A nanobody against the TnpV protein

We start with a nanobody of 115 residues, modelled against a helical surface of the TnpV protein. All the structures and binding effects we discuss come from computation, not from experiment.

Here is the target: MKSIYEEADGTYTRQGDYKLPDLKIPTEREVKIGVWGQRYRRHLKQHHRIQYYNLLTAGTLNEHLAEVDQQAERLFQSLVSVLSKQENVTEDLKAKHPMEWVQKMNNIRNRVAEIVNNELIFV

And here is the starting nanobody: QLQLVESGGGLVQAGGSMRLSCAASRNFIGLKLGWHRQAPGKQRELVAKIQATITEYADSVKGRFTISRDNTKNTVYLQMNSLKVEDTAVYYCAADDVSTDESYWGQGTQVTVSS

Numbering runs sequentially along each chain, with no antibody scheme. In the binder's CDR2 loop, Gln51 lies against target Leu75 and Leu79 and hydrogen bonds to Ser78, while Ile54 nestles among target Leu79, Leu83 and Ile115. Binder Ala52 meets target Glu119, binder Glu56 meets target Val82, and the backbone of binder Thr55 hydrogen bonds to target Gln86.

From CDR1, Ile29 rests on target Glu119 and Leu120 and makes a backbone hydrogen bond to Gln71. From the framework, Arg69 forms a salt bridge with target Glu119. Each step mutates the best binder so far, which we call the reference.

We begin with Gln51Gly, which is predicted to bind far worse. Glycine has no side chain to cover target Leu75 and Leu79 or to bond with Ser78, and the nanobody can no longer be placed reliably. This space probably needs filling.

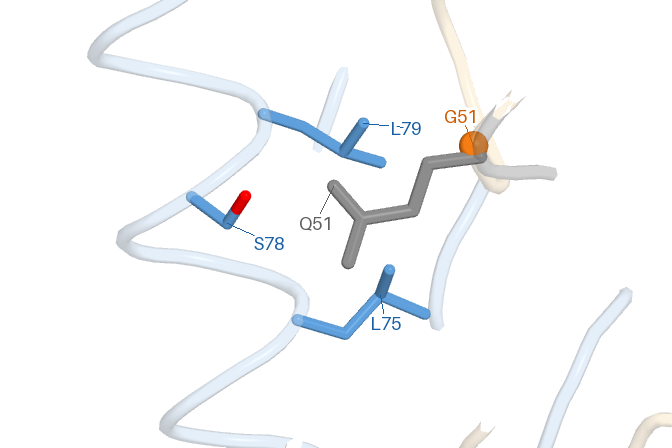
Gln51Gly overlaid on the earlier pose, with the old side chain in gray, the new residue in orange, and target Leu75, Ser78 and Leu79 in blue. These views use one predicted model apiece and draw its polar contacts as dashes; the discussion ignores those that don't recur across predictions.

Next, Ala52Tyr and Glu56Met come together, and the pair ranks far lower. The original residues touched target Glu119 and Val82, respectively, but the variant finds no convincing binding position. A tyrosine ring may be too large for the alanine's place, though we cannot separate the two mutations.

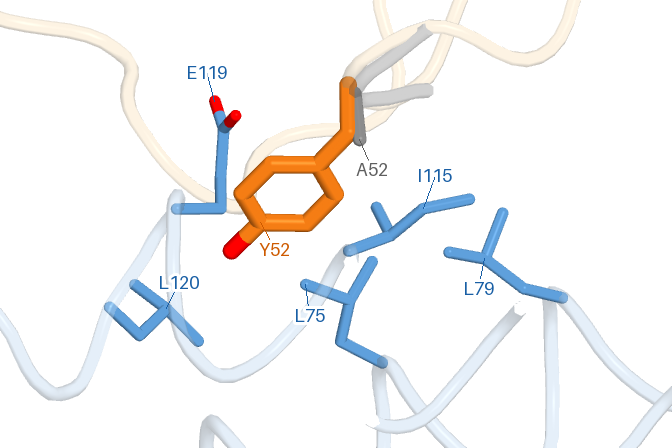
Ala52Tyr superimposed on the earlier pose, near target Leu75, Leu79, Ile115 and Glu119.

Gly30Met, in CDR1, is predicted to boost binding. The glycine only grazed target Gln71, Leu75 and Glu119, whereas methionine settles against Gln71 and Leu75. Its flexible, nonpolar side chain plausibly buries surface that was left open. Elsewhere, binder Ala52 gains contact with target Leu79, and binder Glu56 leaves target Val82. This design becomes the reference.

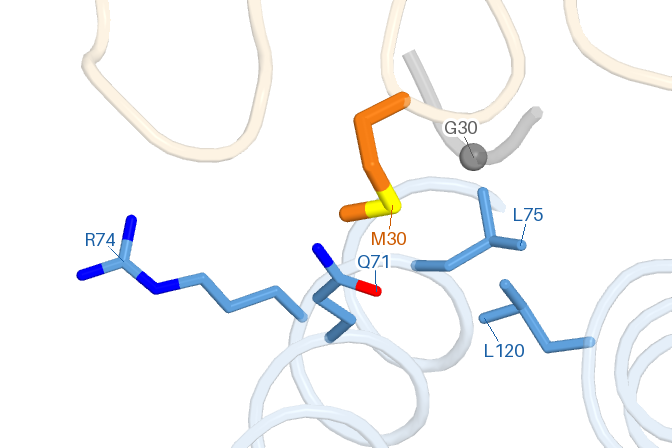
Gly30Met beside target Gln71, Arg74, Leu75 and Leu120.

In CDR3, Ser99Val leaves predicted affinity about the same. Both residues hydrogen bond to target Arg74 through the backbone, which may be why the side chain matters little. We keep serine.

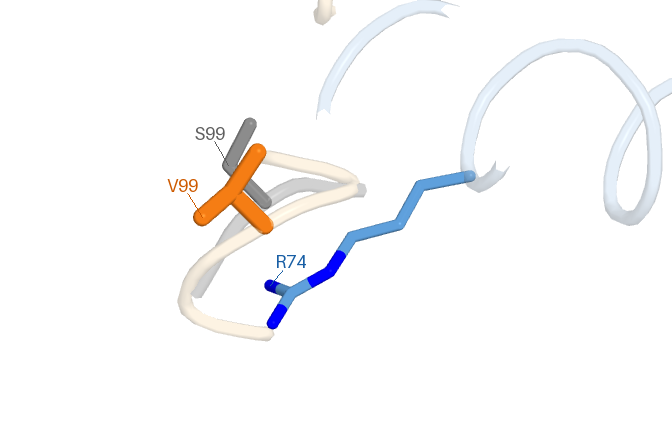
Ser99Val with target Arg74.

With Gln51Tyr, the design ranks lower. Tyrosine keeps the hydrogen bond to target Ser78 and spreads over Leu75, Ser78, Leu79 and Val82, but the surroundings shift. Binder Met30 trades target Gln71 for Arg74, and binder Ala52 and Ile54 lose target Glu119 and Ile115, respectively. Although binder Asn71 gains a hydrogen bond to target Glu119, the ring seems to fit at its neighbours' expense.

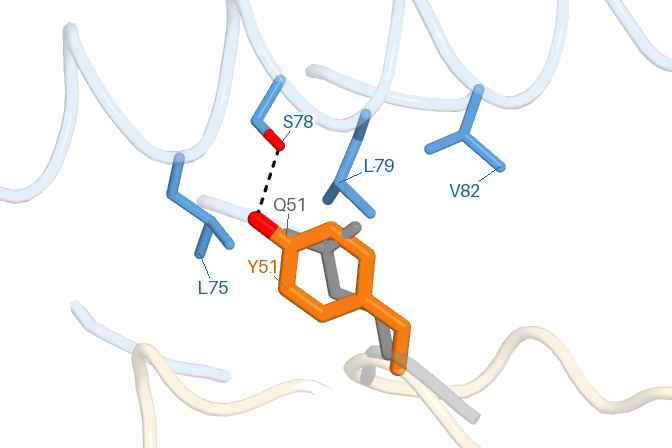
Gln51Tyr among target Leu75, Ser78, Leu79 and Val82.

Now we take Gln51Leu with Val98Leu, and predicted affinity is higher. Binder Leu51 gives up the hydrogen bond to target Ser78 and lies across Leu75, Ser78 and Leu79. Binder Leu98 keeps the backbone bond to target Arg74 and the contact with Ser78, while its packing moves from Arg74 to Leu75. Binder Glu56 also regains target Val82.

The new leucines probably build a nonpolar cluster around target Leu75, though neither can take the credit alone. Both are carried into the new reference.

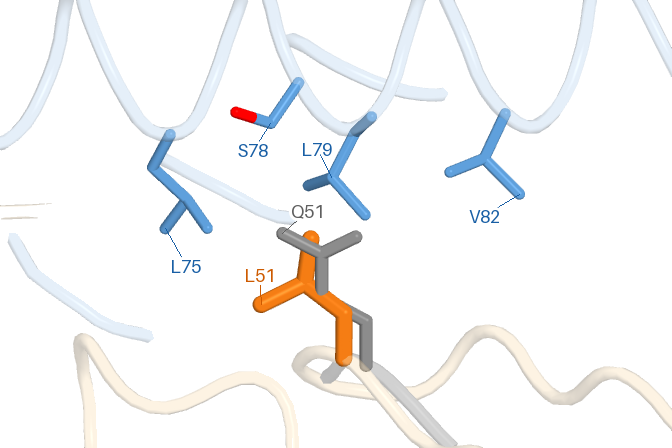
Gln51Leu against target Leu75, Ser78, Leu79 and Val82.

Glu102Arg reverses a charge in CDR3 and ranks about level with the reference. Neither side chain has a lasting contact with the target, so there is apparently little to gain or lose. The glutamate stays.

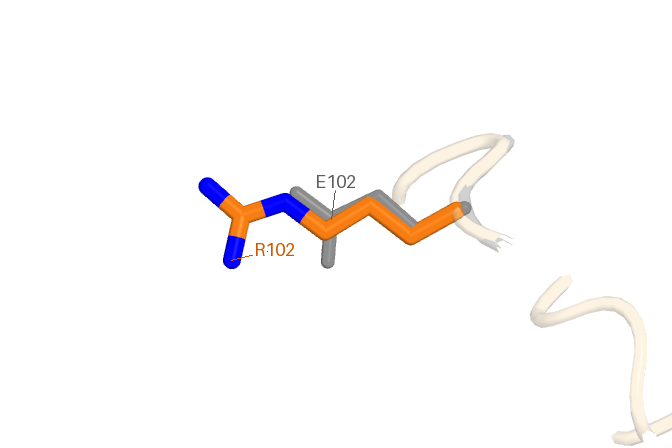
Glu102Arg, with no target residue near enough to draw.

The next step combines Met30Gly with Thr55Pro, and it is predicted to bind worse. Proline preserves the backbone hydrogen bond to target Gln86. Glycine, however, only brushes target Gln71 and no longer reaches Leu75, and binder Leu98 loses both its bond to target Arg74 and its contact with Leu75. The missing methionine is the likelier cause, but this pair cannot establish that.

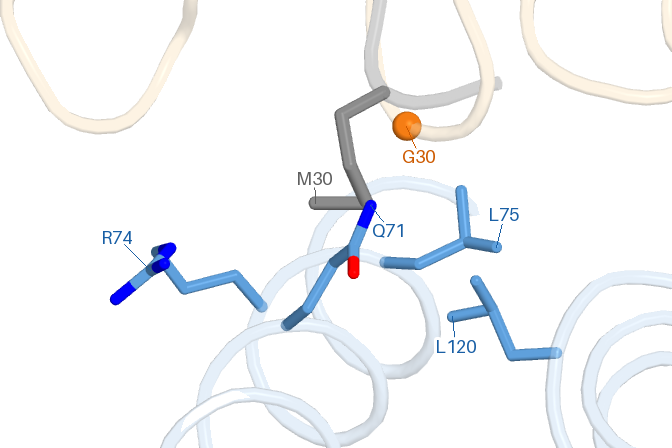
Met30Gly near target Gln71, Arg74, Leu75 and Leu120.

Ile54Val makes little difference to predicted binding. The shorter side chain still touches target Leu79 and Leu83, and exchanges Ile115 for Val82. This nonpolar patch appears to accept either branched residue, and the reference retains isoleucine.

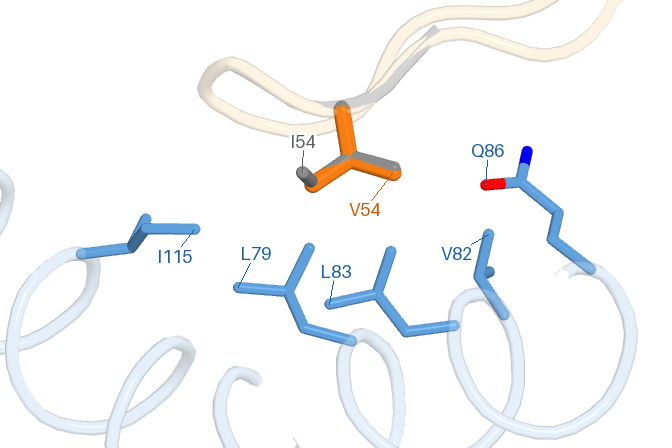
Ile54Val with target Leu79, Val82, Leu83, Gln86 and Ile115.

With Leu51Trp, predicted affinity is far lower. Leucine fitted against target Leu75, Ser78 and Leu79, but with tryptophan no dependable arrangement of the complex emerges. Taken with the tyrosine result, this suggests a size limit: being hydrophobic is not enough if the side chain is too bulky.

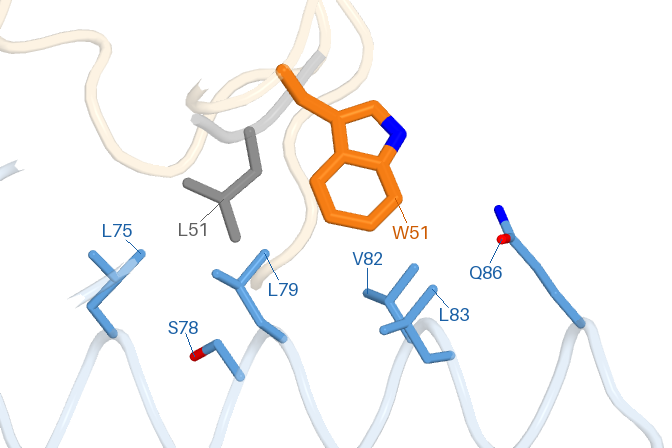
Leu51Trp alongside target Leu75, Ser78, Leu79 and Val82.

Met30Gly, this time alone, ranks far lower. The packing against target Gln71 and Leu75 disappears, and binder Glu56 loses target Val82. Here the value of the methionine is isolated. The drop is larger than when Thr55Pro came along, so proline may have softened the loss, although the contacts do not show how.

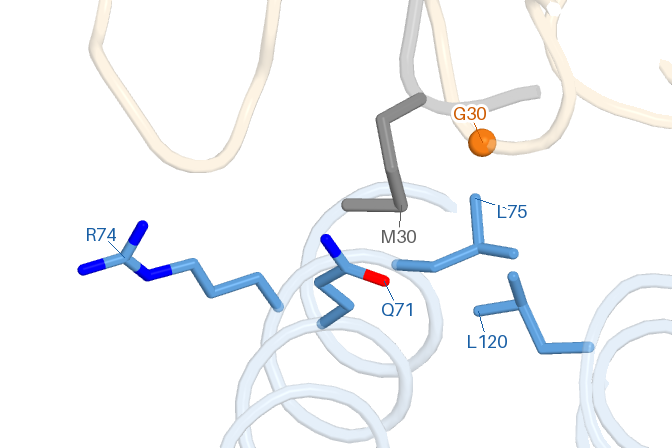
Met30Gly facing target Gln71, Arg74, Leu75 and Leu120.

Leu51Gly is predicted to diminish binding sharply. Without the side chain that covered target Leu75, Ser78 and Leu79, the nanobody's placement becomes uncertain. Whether glycine replaces glutamine or leucine, it presumably leaves a hole in the middle of the interface.

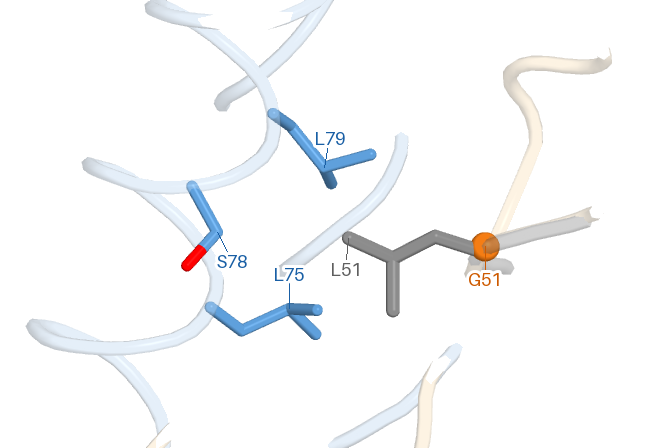
Leu51Gly overlaid on the earlier pose, with target Leu75, Ser78 and Leu79.

Back in CDR3, Asp101Asn is predicted to bind worse. Aspartate formed a salt bridge with target Arg74, while asparagine makes no persistent contact. Since the two are so close in size and shape, the negative charge is probably what matters.

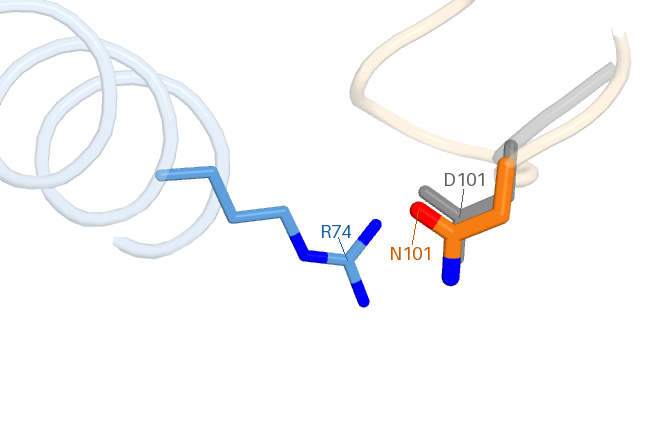
Asp101Asn beside target Arg74.

Ile29Ser, in CDR1, ranks far below the reference. Isoleucine leaned on target Glu119 and Leu120, and the serine variant has no well-defined binding position. A small polar group is likely a poor substitute for hydrocarbon against the target's leucine.

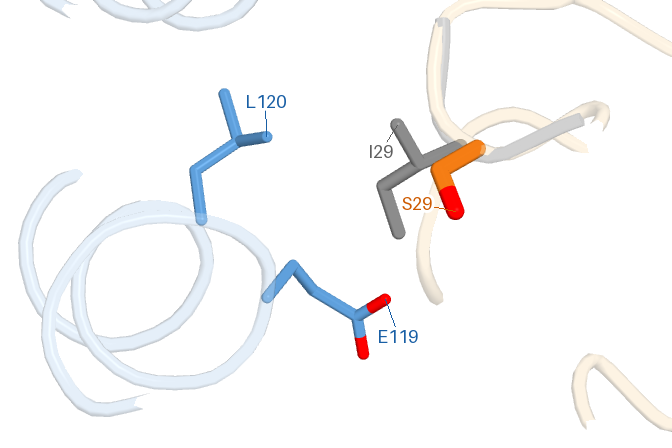
Ile29Ser superimposed on the earlier pose, next to target Glu119 and Leu120.

For Leu98Glu, predicted affinity is lower. Glutamate makes a hydrogen bond to target Ser78, but gives up the packing on Leu75 and Ser78 and the backbone bond to Arg74. Binder Glu56 also slips off target Val82. The new polar bond apparently cannot repay the cost of bringing a charge to a largely nonpolar spot.

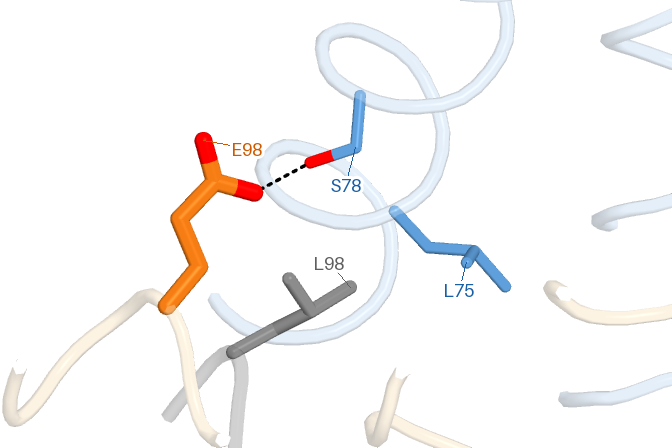
Leu98Glu with target Leu75 and Ser78.

Ala52Lys is predicted to bind far worse. Alanine sat against target Leu79 and Glu119, and lysine reaches Leu75, Ile115 and Glu119, even forming a salt bridge with the glutamate. Meanwhile, binder Ile29 loses target Glu119, and binder Met30 loses target Leu75. The long side chain seems to crowd CDR1 out of its contacts, so an attractive charge pair has to be weighed against what it displaces.

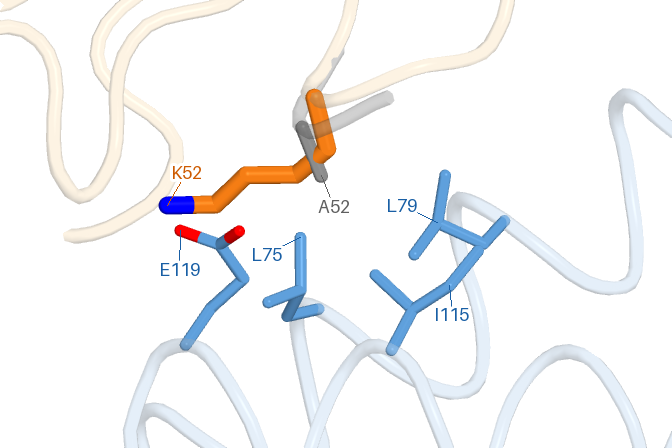
Ala52Lys among target Leu75, Leu79, Ile115 and Glu119.

At the same position, Ala52Arg ranks far lower. Arginine could in principle pair with target Glu119, yet alanine's close fit against Leu79 and Glu119 gives way to a complex that cannot be modelled with confidence. Every larger residue tried here is consistent with a shortage of room.

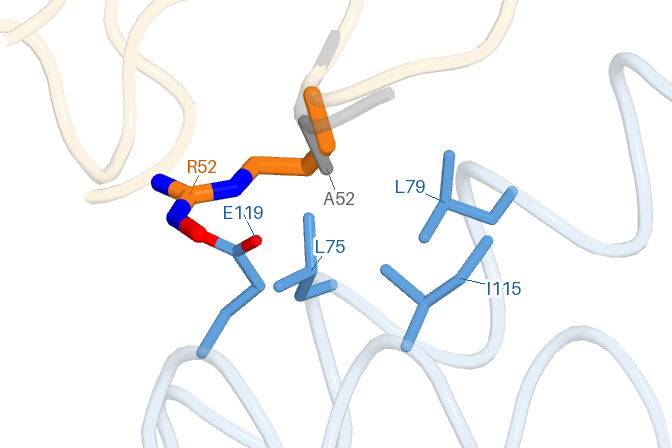
Ala52Arg overlaid on the earlier pose, near target Leu75, Leu79, Ile115 and Glu119.

Glu56Ala and Asp101Glu together are predicted to diminish binding greatly. Alanine loses the contact with target Val82 and merely skims Gln86. The binder's new Glu101 keeps the negative charge but loses the salt bridge to target Arg74, which suggests that this bridge depends on length as well. We cannot say how the loss divides between the mutations.

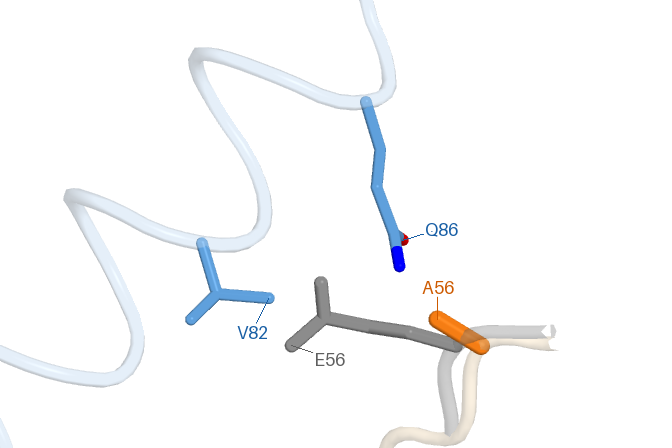
Glu56Ala with target Val82 and Gln86.

Phe28Val, in CDR1, is predicted to bind better. Neither residue stays in touch with the target, and binder Glu56 loses target Val82, so the contacts do not explain the gain. An effect on the shape of the loop is possible, but that is a guess. The valine joins the reference.

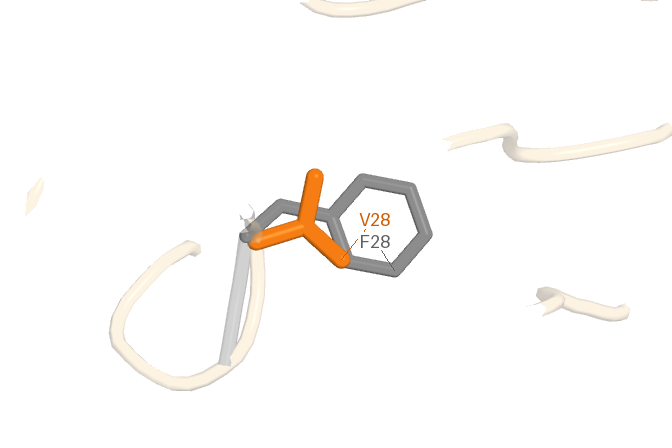
Phe28Val, with no target residue close enough to show.

That reference is the best design overall, carrying Phe28Val, Gly30Met, Gln51Leu and Val98Leu. It ranks far higher than the starting nanobody, and its interface is predicted with confidence.

Here is its sequence: QLQLVESGGGLVQAGGSMRLSCAASRNVIMLKLGWHRQAPGKQRELVAKILATITEYADSVKGRFTISRDNTKNTVYLQMNSLKVEDTAVYYCAADDLSTDESYWGQGTQVTVSS

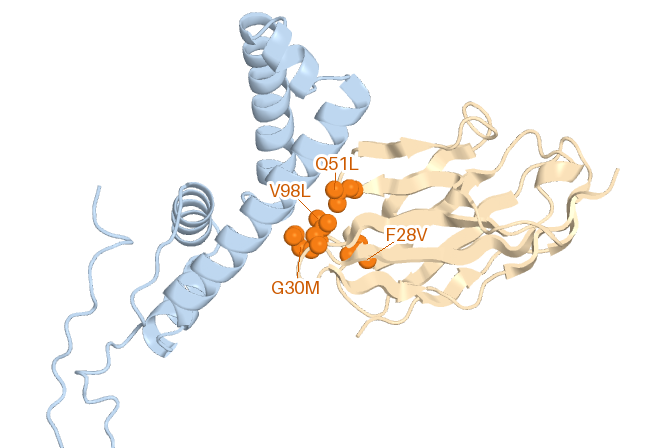
The whole final complex, with the target in pale blue, the binder in pale orange, and the side chains that differ from the start as orange spheres.

So what does this target want from a binder? The predictions favor nonpolar side chains of moderate size around target Leu75 and Leu79: methionine at binder position 30, and leucines at 51 and 98, whose gain was seen as a pair. On either side, they favor binder Ile29 against target Leu120, and isoleucine or valine at binder position 54 against target Leu79 and Leu83. Binder position 52 does best as a small alanine, and valine is preferred to phenylalanine at 28, for reasons that remain unclear.

Around that core, the predictions favor aspartate at binder position 101, which can pair with target Arg74. The final model also has binder Arg69 and Asn71 engaging target Glu119, though neither was varied, and backbone hydrogen bonds from binder Thr55 and Leu98 to target Gln86 and Arg74, respectively.

On the binder, the predictions argue against glycine at 30 or 51, large rings at 51, long side chains at 52, serine at 29 and glutamate at 98. Above all, they favor keeping the nonpolar fit intact over adding a hydrogen bond or salt bridge that disturbs it.